Side-chain changes in a minibinder against a MIP18 family-like protein

A tryptophan, set in a loop just ahead of a short helix, marks the site considered here on a MIP18 family-like domain-containing protein from Lactobacillaceae. The binder is an 80-residue minibinder that faces this site with two helices.

Target sequence: MATDEQKEKILTALENVIDPELGIDIVNLGLVYDVDLDEDGLATVNMTLTTMGCPLTDYLSDQINTALKVLPEVDDVDIELVWYPQWTPEMMSRYARISLGIG

Starting binder sequence: SRAAVREYEREMRALQREERRDYQVIEAAYFRRLRAGGRGDVRAHFRRYVRELEVANRPFRRRFEAIEREFERKLREEQQ

All structures and all shifts in binding are computed, not measured. Each variant is made from the template, meaning the best design up to that point. Target residues are always labelled as such, and all others belong to the binder.

1. Against the target, changing Leu34 to Trp and Tyr49 to Trp makes for a worse predicted binder. Tyr49 rests against target Trp87, whereas Leu34 has no stable contact. The variant cannot be placed reliably, so crowding by the larger ring at position 49 is only one possible cause. The template is unchanged.

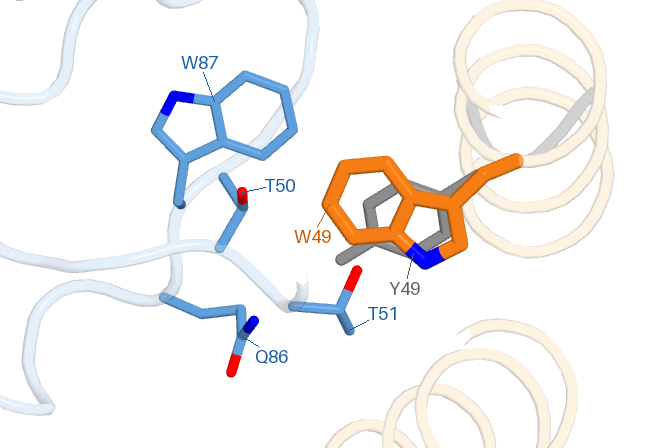
Tyr49 (gray) to Trp (orange), with target Thr50, Thr51, Gln86 and Trp87 in blue. Throughout, dashed lines are the polar contacts of just the one model drawn; only those that persist from model to model count as bonds in the text.

2. With Leu34 to Lys and Arg47 to Pro in place, predicted binding stays about level. Lys34 forms a salt bridge with target Glu21, while Pro47 keeps target Ile102 but loses target Gly101. Other contacts appear on the first helix and disappear at Arg43 and Phe46, so gains may offset losses. Neither change is kept.

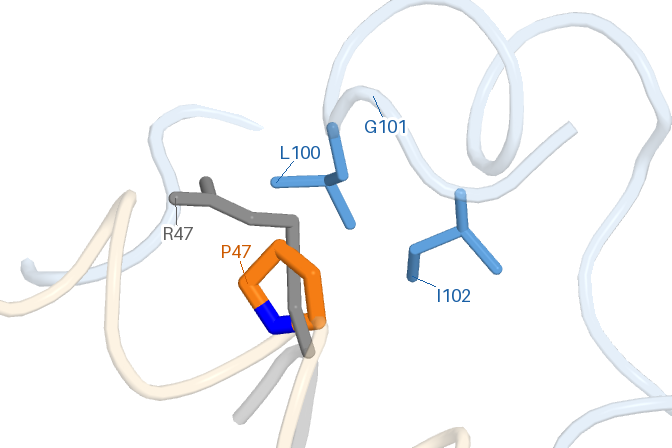
Arg47 to Pro, with target Leu100, Gly101 and Ile102.

3. One would expect the variant with Val50 to Ala and Arg61 to Glu to bind more tightly than the template. Ala50 still touches target Pro89 and Ile102 but no longer reaches target Met92. Glu61 replaces a salt bridge to target Glu90 with a like-charge pairing, which should be unfavorable. The benefit may therefore come from the smaller residue 50, or from new contacts of Gln16 with target Tyr84 and Arg20 with target Met52. This variant becomes the template.

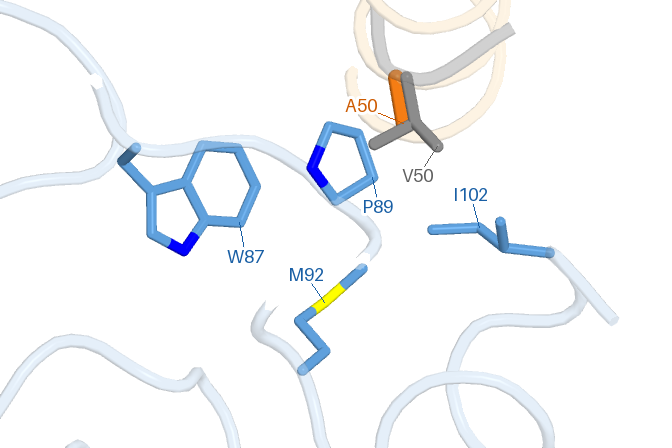
Val50 to Ala, with target Trp87, Pro89, Met92 and Ile102.

4. If Arg43 to Ile and Phe46 to Leu are introduced, the predicted verdict for binding is severe impairment. Arg43 hydrogen-bonds to the backbone of target Leu22, and Phe46 nestles among target Leu22, Thr50, Trp87, Met92, Leu100 and Ile102. No dependable complex emerges, plausibly because isoleucine cannot make that bond and leucine fills the hydrophobic pocket less fully. Both changes are dropped.

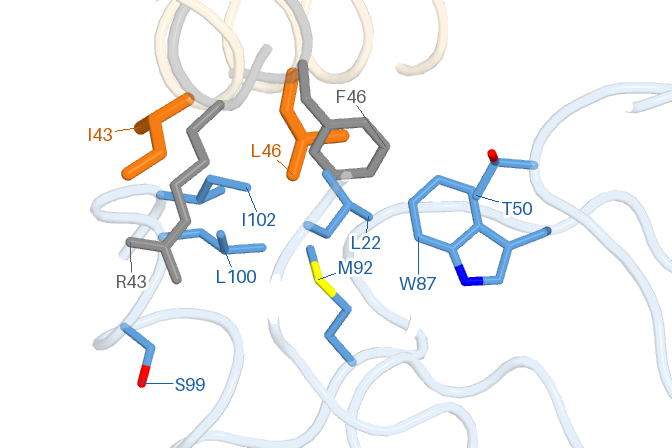
Phe46 to Leu and Arg43 to Ile, with target Leu22, Trp87, Met92 and Leu100.

5. Glu19 to Trp, Gln24 to Met and Phe46 to Met, when placed in the template, shift computed binding very unfavorably. Beforehand, Glu19 only grazes target Gln86 and Gln24 lies against target Met52. The variant's binding mode is uncertain, but loss of the Phe46 ring, shared with variant 4, is a likely contributor. The template stands.

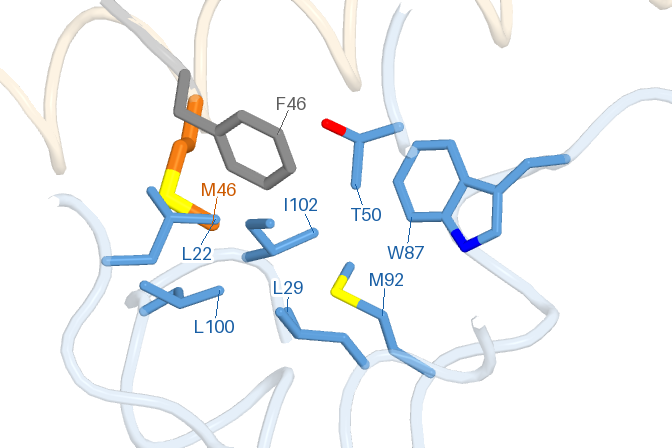
Phe46 to Met, overlaid on the template's pose, with target Leu22, Trp87, Met92 and Ile102.

6. Following Glu27 to Ile and Arg43 to Gln, the binder is predicted to hold the target far less tightly. Glu27 hydrogen-bonds to the backbone of target Met52 and Gly53, which an isoleucine side chain cannot do, and glutamine may be too short to replace Arg43 at target Leu22. No reliable structure is obtained, and neither change is retained.

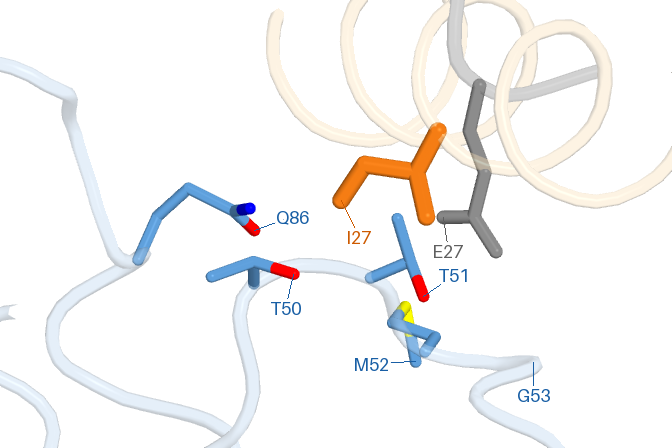
Glu27 to Ile, overlaid on the template's pose, with target Thr51, Met52 and Gly53.

7. Changing Glu19 to Gln and Tyr23 to Phe makes for a better predicted binder. Gln19 settles against target Gln86, which the glutamate only brushes, and Phe23 adds target Thr88 to its contact with that same glutamine. Shedding a charge and a hydroxyl may let the helix lie more snugly on this loop, although Phe46 loses touch with target Trp87. Both changes enter the template.

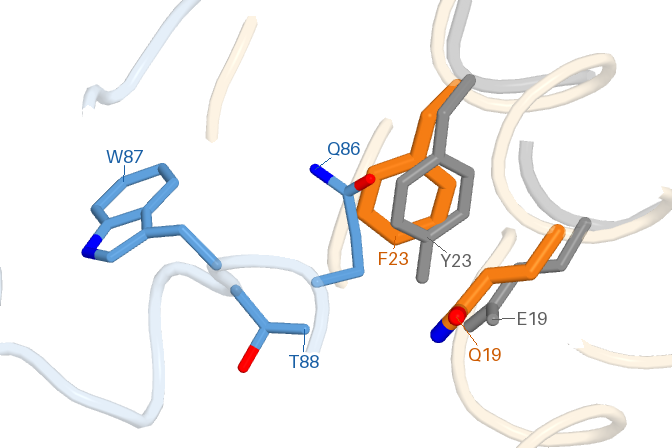
Tyr23 to Phe and Glu19 to Gln, with target Gln86, Trp87 and Thr88.

8. With Phe31 to Trp and Ala50 to Thr in place, modelled binding rises. Phe31 touches only target Thr51, whereas Trp31 also hydrogen-bonds to it and extends over target Gly53, Cys54 and Pro55. Binder Thr50 keeps the alanine's partners, target Pro89 and Ile102. The indole's added contacts are the more visible difference, but either change could contribute, and both are carried forward.

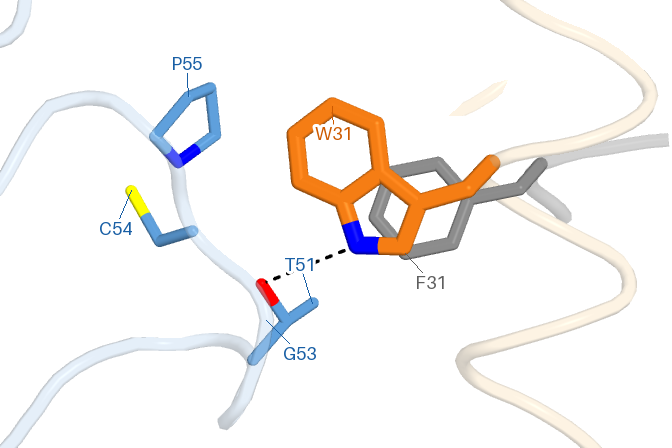
Phe31 to Trp, with target Thr51, Gly53, Cys54 and Pro55.

9. One would expect the variant with Arg20 to Gln, Trp31 to Phe and Glu61 to Arg to bind more tightly than the template. Arg61 restores the salt bridge to target Glu90. Gln20 keeps the contact with target Met52 and the bond to the backbone of target Trp83, and Gln24 regains target Met52. Phe31 retains only target Thr51 and Gly53, so the indole's extra contacts seem either dispensable or outweighed. This variant is the new template.

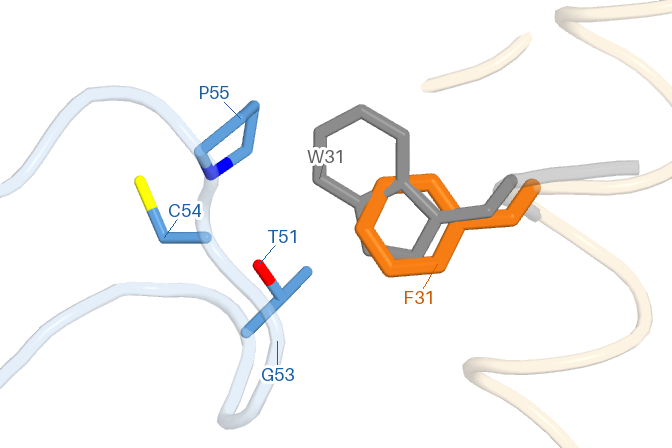
Trp31 to Phe, with target Thr51, Gly53, Cys54 and Pro55.

10. If Gln20 to Thr and Thr50 to Met are introduced, the computed result is a large impairment of binding. Thr20 gives up target Met52 and Trp83 for a hydrogen bond to target Gln86. Met50 reaches further, adding target Trp87 and Met92, while Phe46 loses target Ile102, which suggests that the longer side chain intrudes on its neighbor's pocket. The variant is set aside.

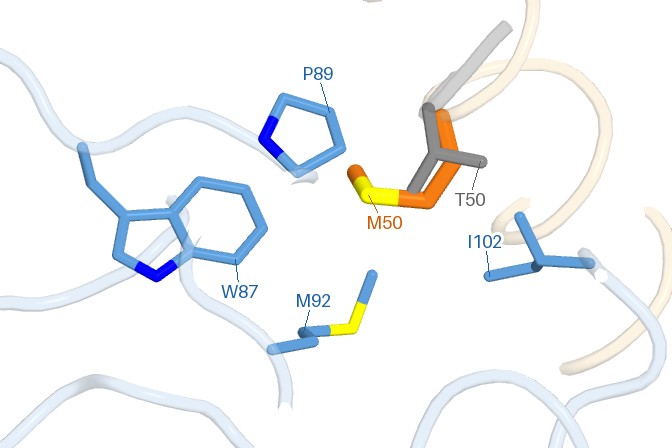
Binder Thr50 to Met, with target Trp87, Pro89, Met92 and Ile102.

11. Glu27 to Gln and Leu53 to Gln, placed in the template, shift predicted binding sharply downward. Gln27 keeps the backbone bond to target Met52 but not that to target Gly53. Gln53 trades nonpolar contact with target Trp87 and Pro89 for a bond to that tryptophan's backbone. An amide probably substitutes poorly for a carboxylate facing backbone NH groups, for a leucine covering rings, or for both. Neither change is kept.

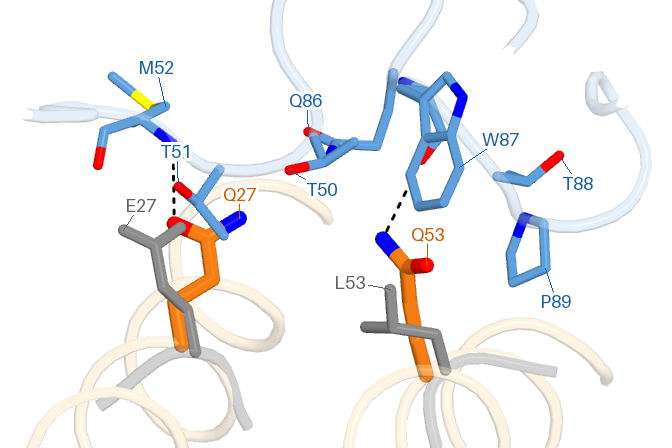
Glu27 to Gln and Leu53 to Gln, with target Thr51, Met52, Trp87 and Pro89.

12. Following Phe31 to His and Glu54 to Trp, the design is expected to bind less tightly. His31 loses contact with target Gly53. Trp54 lies against target Pro89 and Glu90 but forfeits the salt bridge to target Arg97, a loss that added bulk may not repay. The template remains as before.

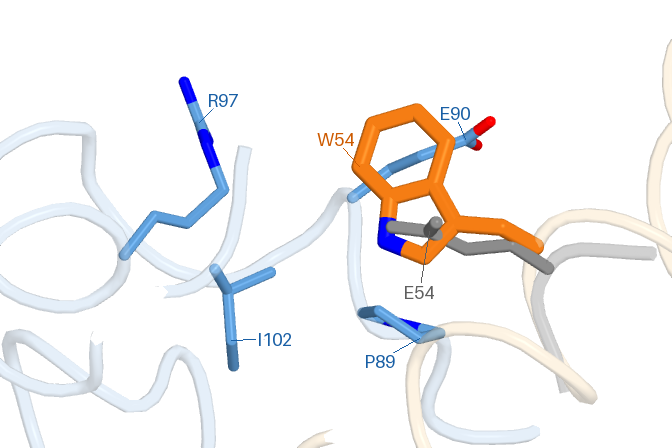
Glu54 to Trp, with target Pro89, Glu90, Arg97 and Ile102.

13. Changing Tyr49 to Thr and Arg61 to Asp makes for a far worse predicted binder. In this template Tyr49 bonds to the backbone of target Thr50 and leans on target Thr51; the short threonine meets target Met52 instead. Asp61 loses the salt bridge, and Gln20, Gln24 and Glu27 each lose an interaction with target Met52, suggesting a wider rearrangement. Both changes are discarded.

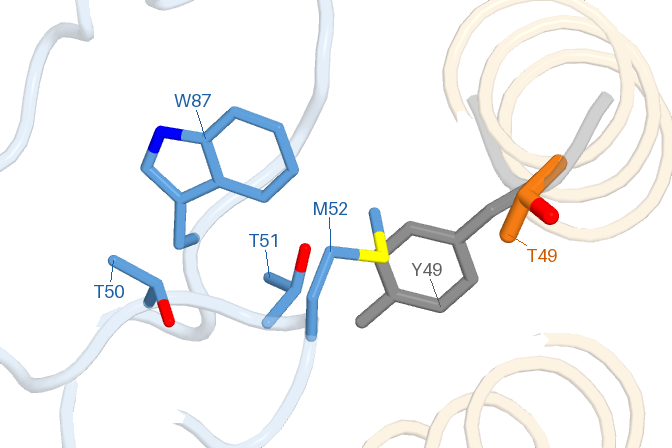
Tyr49 to Thr, with target Thr50, Thr51, Met52 and Trp87.

14. With Gln24 to Arg, Ala28 to Glu and Thr50 to Val in place, computed binding falls. Position 28 makes no lasting contact in either form. Arg24 leaves target Met52, as do Gln20 and Glu27, while Val50 again touches target Met92. Either a looser first helix or a poorer fit at position 50 could be responsible. The template is retained.

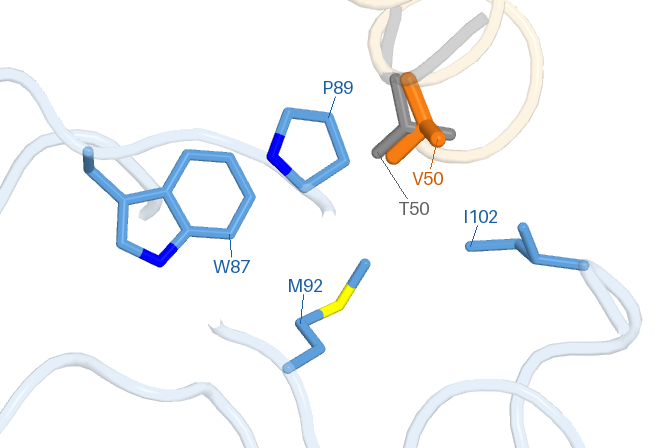
Binder Thr50 to Val, with target Trp87, Pro89, Met92 and Ile102.

15. One would expect the variant with Arg47 to Phe and Arg61 to Gly to bind much more weakly than the template. Here Arg47 bonds to the backbone of target Leu100 and runs along target Leu100, Gly101 and Ile102; Phe47 keeps only the isoleucine. Gly61 removes the salt bridge to target Glu90 and may also destabilize the helix. Neither change is adopted.

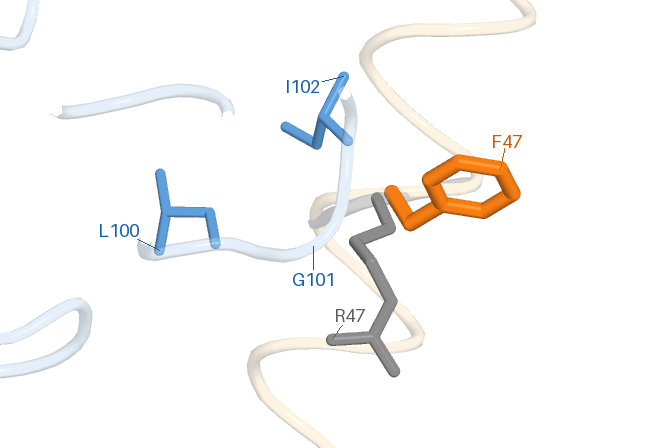
Arg47 to Phe, with target Leu100, Gly101 and Ile102.

16. If Arg47 to Glu and Arg61 to Glu are introduced, the prediction is a severe impairment of binding. Glu47 merely skims target Gly101, Glu61 sits near the like-charged target Glu90, and first-helix packing on target Met52 is lost. Since variant 3 tolerates Glu61, position 47 may matter more here. Its replacement may cost less in variant 2 because Arg47 lacks the backbone bond in that template, or because Lys34 compensates. The template is unchanged.

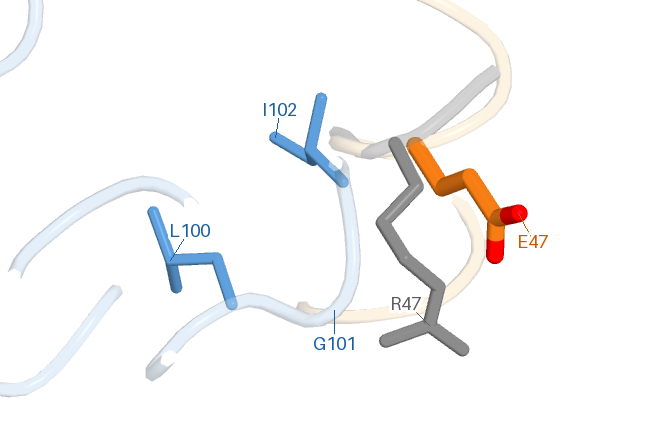
Arg47 to Glu, with target Leu100, Gly101 and Ile102.

The best design is variant 9, which has a confidently modelled interface and is predicted to bind far better than the start. Its net changes are Glu19 to Gln, Arg20 to Gln, Tyr23 to Phe and Val50 to Thr.

Final binder sequence: SRAAVREYEREMRALQREQQRDFQVIEAAYFRRLRAGGRGDVRAHFRRYTRELEVANRPFRRRFEAIEREFERKLREEQQ

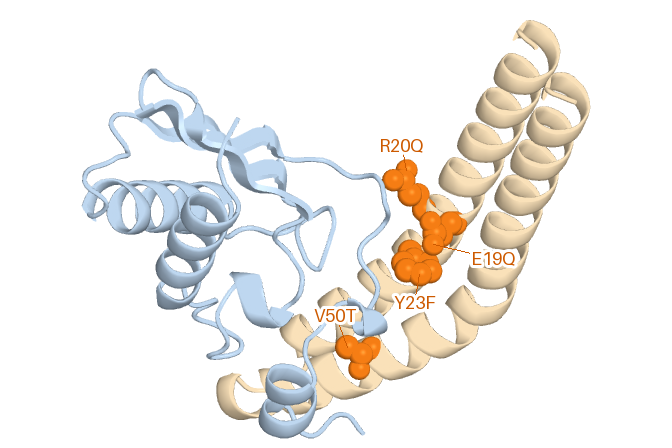
The final complex, with the target pale blue, the binder pale orange and side chains that differ from the start as orange spheres.

Because every variant combines changes, preferences at single positions are inferences. On the second helix, the predictions favor an aromatic Phe46 in the pocket around target Leu22, Leu100 and Ile102, a nonpolar Leu53 over target Trp87 and Pro89, and a small threonine or alanine at position 50 that stays clear of target Met92. Around this core they favor long hydrogen-bonding side chains that reach the target backbone, namely Arg43, Arg47 and Tyr49, and complementary charges, with Glu54 facing target Arg97 and Arg61 facing target Glu90.

On the first helix, the predictions favor a carboxylate at position 27 for the backbone of target Met52 and Gly53, neutral glutamines at 19, 20 and 24, phenylalanine at 23, and phenylalanine or tryptophan at 31. They weigh against removing the ring at 46, placing a long side chain at 50, making 53 polar, and shortening or neutralizing the residues that bond to the target backbone at 27, 43, 47 and 49.